Client: What surface of the target does this binder cover?

Consultant: The target is a PASTA domain-containing protein from Streptomycetaceae. The 83-residue minibinder covers a glycine-containing loop near its N-terminus, the helix that follows, and a neighbouring patch with acidic side chains. Every structure and outcome here is a computed prediction, with no experimental confirmation.

Client: This is the target sequence: MADFVGGNVKGALMQLDPKVDVRVTDSSGQDREIGDESDWKICTQEPLPGYPPNGQVIRFGAVLIGENC

This is the starting binder: SEEEKEAAIEAALNFDLKKATKEGVLAVLSELIKFQDYTEKELDEIEEALNKIIKAADEEAKEKIKNFLEYLKDLREKLKESQ

Each mutant is made from the best design so far, the reference, and compared with it. Binder I33 rests against target F4, G7, G11 and A12, with a backbone-to-backbone hydrogen bond to N8. Binder K34 hydrogen-bonds to the target's V5 backbone and lies over G6 and G7. Does I33Q with K34N leave binding intact?

Consultant: No, it impairs predicted binding, and the mutant has no reliable placement on the target. A polar glutamine probably suits the nonpolar patch poorly, though either mutation could be responsible.

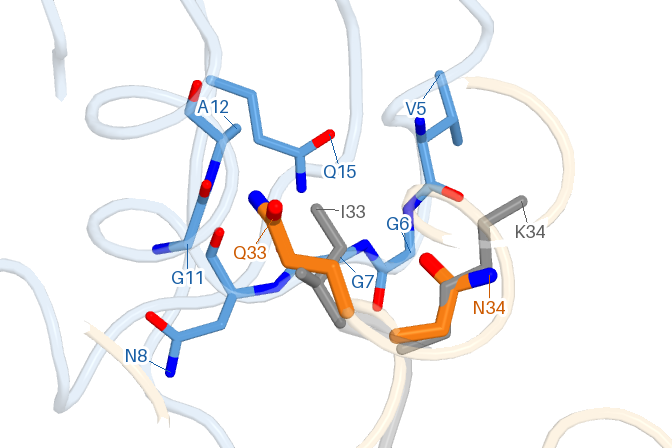
I33Q and K34N, laid onto the reference pose near target V5, G6, G7, G11 and A12, with old side chains gray, new ones orange and target residues blue. Dashes in these pictures mark polar contacts in a single prediction; some don't hold up in repeat predictions, and the text doesn't count them.

Client: Binder L26 grazes target Q15, and binder L29 sits against it. Tell me if L26A with L29R compromises binding.

Consultant: Yes, predicted binding is severely compromised, and no trustworthy complex emerges. Shrinking one leucine and giving the other's position a charge may spoil a nonpolar face of binder helix 2.

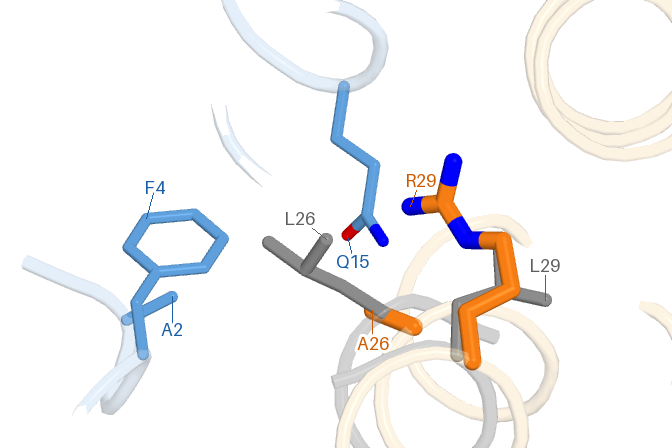
L26A and L29R, with target A2, F4 and Q15.

Client: Does K34F alone, replacing the lysine along target V5, G6 and G7, reduce binding?

Consultant: Yes, it reduces predicted binding sharply, leaving the binder's position uncertain. A rigid ring cannot donate lysine's hydrogen bond and may fit poorly against this exposed backbone.

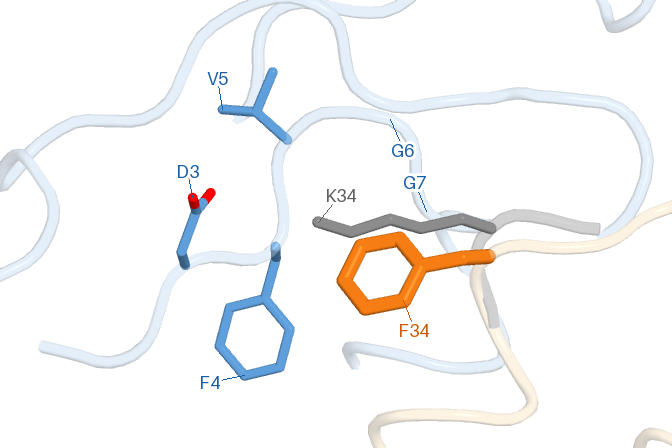
K34F beside the target loop from D3 to G7.

Client: I33L with K34E changes the same pair that covers the target's glycines. Is this version a better binder than the reference?

Consultant: No, it is predicted to be poorer. Binder L33 keeps target F4, G11 and the N8 backbone bond but loses G7 and A12, while binder E34 touches only G6. Elsewhere, binder L29 leaves target Q15, binder S30 leaves F4, and binder Q36 loses its hydrogen bond to N8. Altered branching or an acid near target D3 might loosen the fit. The starting design remains the reference.

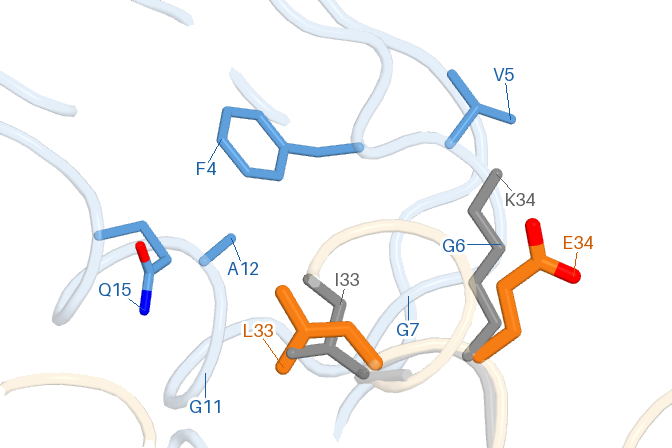
I33L and K34E, with target F4, G6, G7, G11 and A12.

Client: Binder Q36, in a loop, hydrogen-bonds to target N8 and touches both N8 and I65. True or false: Q36N would outperform the reference.

Consultant: True, it is predicted to outperform it. Binder N36 keeps the hydrogen bond and the I65 contact, though it no longer packs against N8. The shorter amide may make the same bond with less flexibility to lose. Q36N is carried forward.

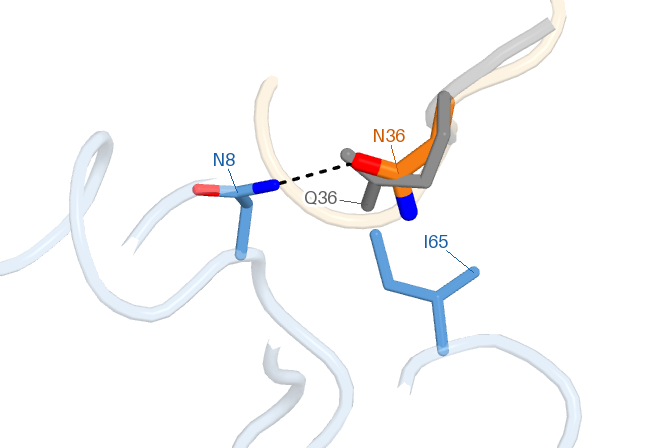
Q36N, with target N8 and I65.

Client: On binder helix 4, N67 touches target M14 and hydrogen-bonds to its backbone. Binder K78 forms salt bridges with target D36 and D39 and a hydrogen bond with S38. Does N67D with K78E leave binding intact?

Consultant: No, it greatly impairs predicted binding, with no dependable pose. Glutamate probably repels the target's aspartates, and aspartate cannot donate a hydrogen bond as asparagine does. The two effects cannot be separated here.

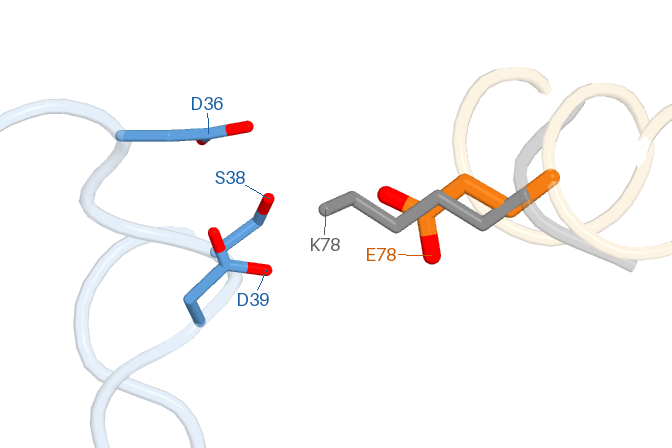
K78E, laid onto the reference pose beside target D36, S38 and D39.

Client: Binder E81, further along helix 4, makes no lasting target contact. Tell me if E81A compromises binding.

Consultant: No, predicted binding is about the same. The alanine also stays clear of the target, which likely explains the tie, although binder K34 loses touch with target G7. A tie leaves the reference unchanged.

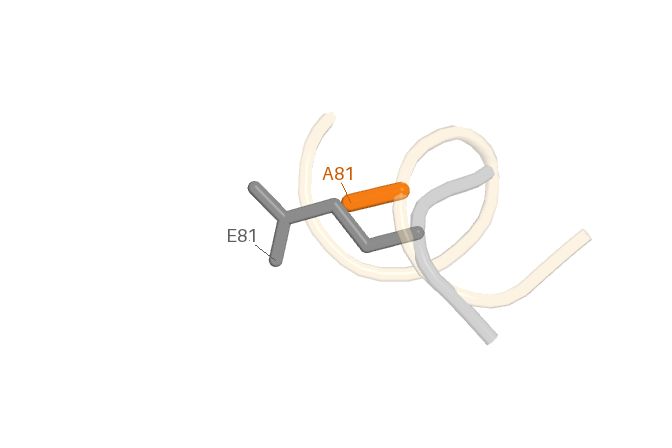
E81A, with no target residue close enough to draw.

Client: Binder E70, also on helix 4, just brushes target M14. Does E70M reduce binding?

Consultant: No, predicted binding holds. The new methionine settles against M14, but this contact at the rim apparently adds little, and the mutation is not kept.

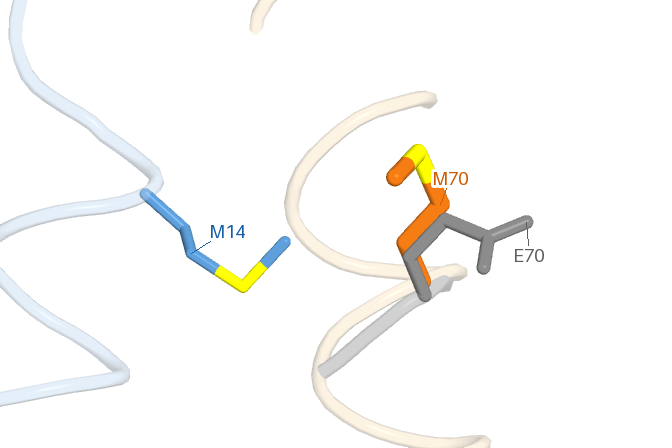
E70M beside target M14.

Client: Binder L26 and K64 both lean on target Q15 in the reference, and K64 hydrogen-bonds to its backbone. Is the mutant with L26K and K64V a better binder?

Consultant: No, they are predicted to be on par, so the reference stays. Both new residues touch Q15, and binder K26 now supplies the backbone bond, perhaps offsetting its loss at 64. Binder I33 loses contact with target F4, and binder K34 with G7.

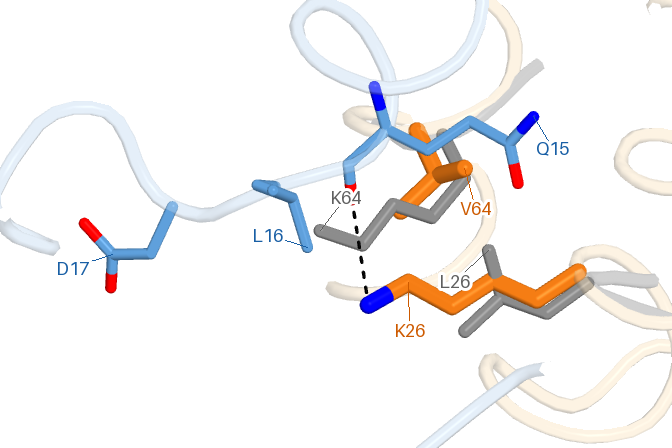
L26K and K64V, with target Q15, L16 and D17.

Client: Binder K34 lies across target G6 and G7, while binder E70 skims M14. True or false: K34E with E70Y would outperform the reference.

Consultant: False, it is expected to underperform by a wide margin, and its placement is unreliable. An acid near target D3 is again a suspect, but the bulky tyrosine could contribute too.

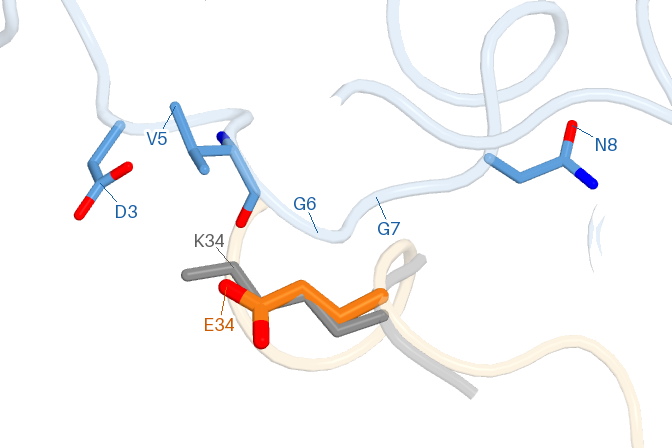
K34E, laid onto the reference pose near target D3, V5, G6, G7 and N8.

Client: K64L alone replaces the helix 4 lysine that touches target Q15 and bonds to its backbone. Does it leave binding intact?

Consultant: Yes, and it improves predicted binding. Binder L64 rests on Q15 without the hydrogen bond, and binder L26 gains contacts with target A2 and F4. Nonpolar packing may seat this end better. The earlier valine only ties, possibly because it is shorter or comes with L26K. K64L joins the reference.

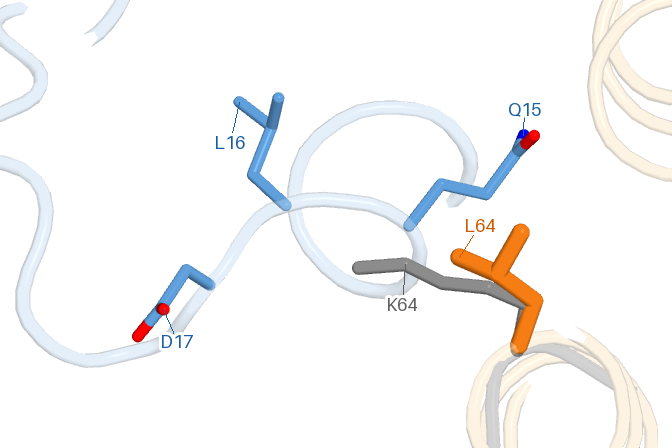
K64L, with target Q15, L16 and D17.

Client: Binder S30, on helix 2, touches target F4. Tell me if S30A compromises binding.

Consultant: No, modelled binding is essentially unchanged. Alanine also touches F4, suggesting that the hydroxyl is dispensable. The reference keeps serine.

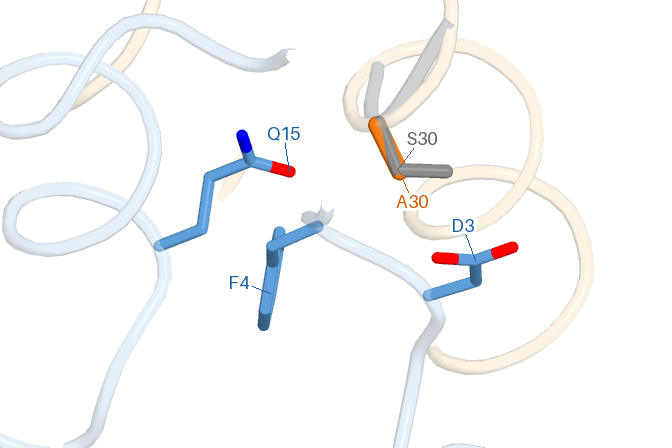
S30A, with target D3, F4 and Q15.

Client: Binder E4 on helix 1 and E48 on helix 3 have no steady contact with the target. Does E4A with E48K reduce binding?

Consultant: No, it increases predicted binding, and both are carried forward. Neither new residue engages the target, though binder F68 picks up a contact with target Q15. The contacts do not really explain the gain; a less negative binder might suit the target's acidic groups.

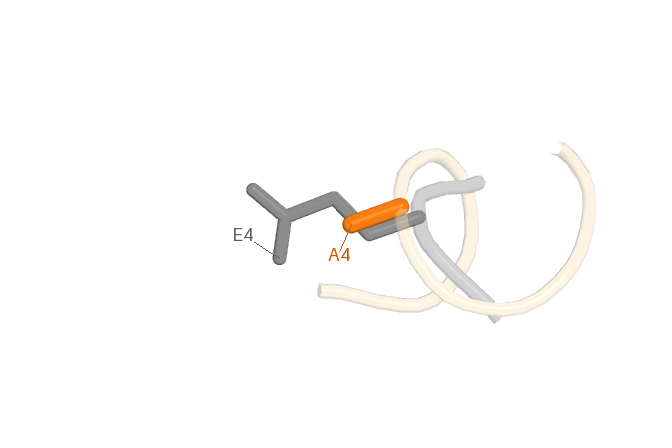
E4A, with no target residue near enough to show.

Client: Binder D74, on helix 4, lies against target K10 and forms a salt bridge with it. Is the D74I version a better binder than the reference?

Consultant: Yes, it is predicted to be better and becomes the reference. Isoleucine keeps the K10 contact without the salt bridge, while packing is lost between binder N67 and target M14, and between binder F68 and target Q15. Lysine has a long hydrocarbon stem, and covering it may be worth more than an exposed charge pair.

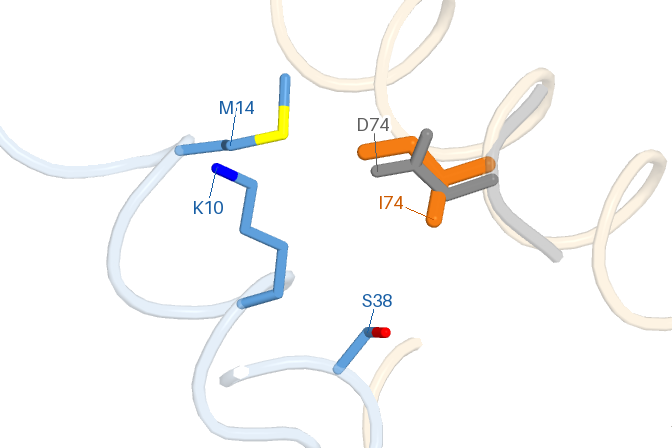
D74I, with target K10, M14 and S38.

Client: Binder Y71, on helix 4, nestles among target N8, K10, G11 and M14. True or false: Y71F would outperform the reference.

Consultant: False, it is predicted to underperform, so tyrosine stays. Phenylalanine touches the same residues, and binder N67 regains its packing against M14, so the contacts do not account for the drop. The hydroxyl may suit the partly polar surroundings.

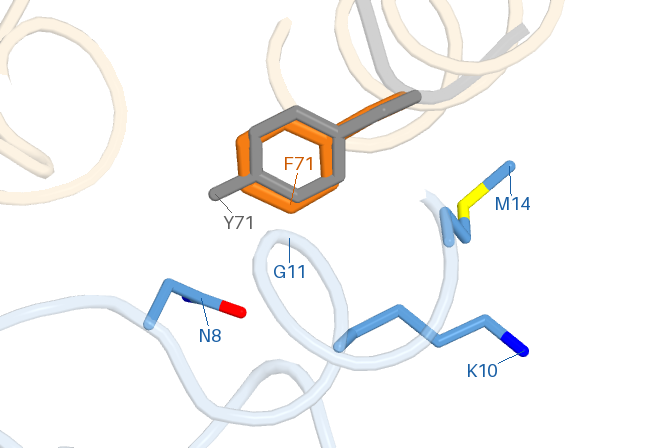
Y71F, with target N8, K10, G11 and M14.

Client: Binder F35 sits in a loop without persistent target contact. Does F35H leave binding intact?

Consultant: Yes, predicted binding is essentially untouched, probably because histidine does not engage the target either. The mutation is not adopted.

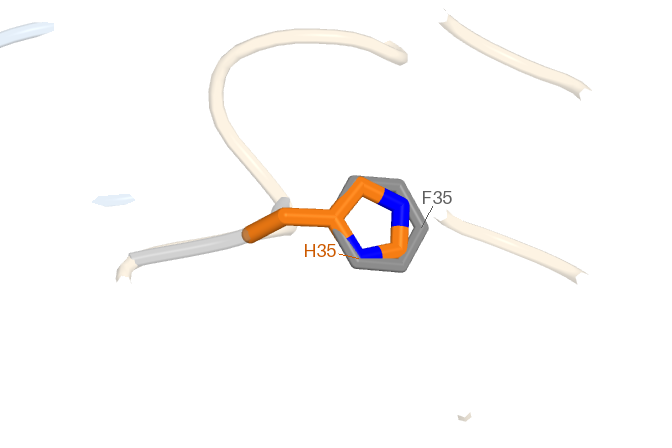
F35H, with no target residue within drawing range.

Client: Binder N67 hydrogen-bonds to the backbone of target M14. Tell me if N67M compromises binding.

Consultant: Yes, predicted binding is badly compromised, with no convincing bound arrangement. Methionine cannot donate that hydrogen bond, and neither can the earlier aspartate, so the amide likely helps anchor helix 4.

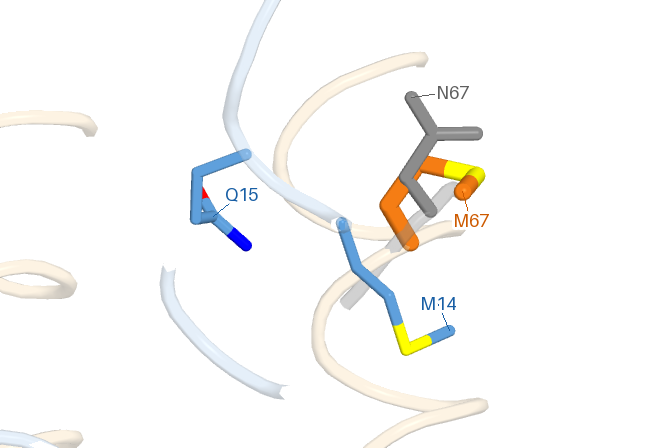
N67M, with target M14 and Q15.

Client: Which design is best overall?

Consultant: The one carrying E4A, Q36N, E48K, K64L and D74I. It is predicted to bind far better than the start, with a confidently modelled interface.

Its sequence is: SEEAKEAAIEAALNFDLKKATKEGVLAVLSELIKFNDYTEKELDEIEKALNKIIKAADEEAKELIKNFLEYLKILREKLKESQ

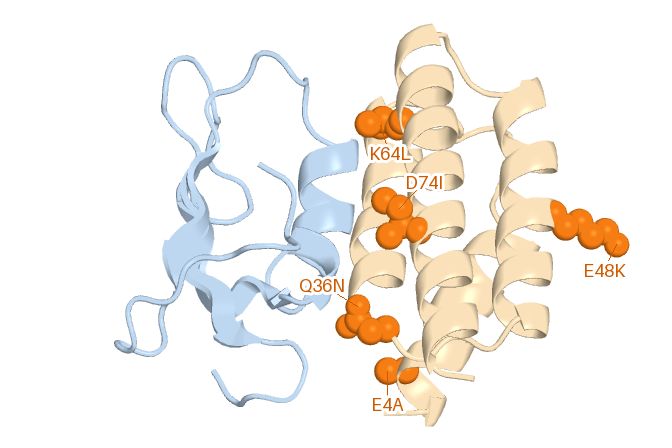
The final complex, with the target pale blue, the binder pale orange and side chains that differ from the start as orange spheres.

Client: What does this target want from a binder?

Consultant: The predictions favor nonpolar packing held in place by well-positioned polar groups. On binder helix 2, that means L26 and L29 against target Q15, with L26 also reaching A2 and F4. Serine or alanine serves at 30, and I33 covers target F4, G7, G11 and A12. Support for 26, 29 and 33 comes from paired mutations, and 26 tolerates lysine alongside K64V. Lysine is favored at 34, where it forms a salt bridge with target D3 in the final model, and a short amide at 36 bonds to target N8.

On binder helix 4, they favor leucine at 64 against target Q15, asparagine at 67 for the M14 backbone, tyrosine at 71 over G11, and isoleucine at 74 along K10. Binder K78 complements target D36 and D39, though it is never mutated alone.

They disfavor phenylalanine at binder 34 or 71, methionine at 67, and the combinations that put acids at 34, 67 or 78, glutamine at 33 or arginine at 29. Extra contact alone is no guarantee of better predicted binding, as E70M shows, and the polar bonds at 64 and 74 appear worth trading for nonpolar packing.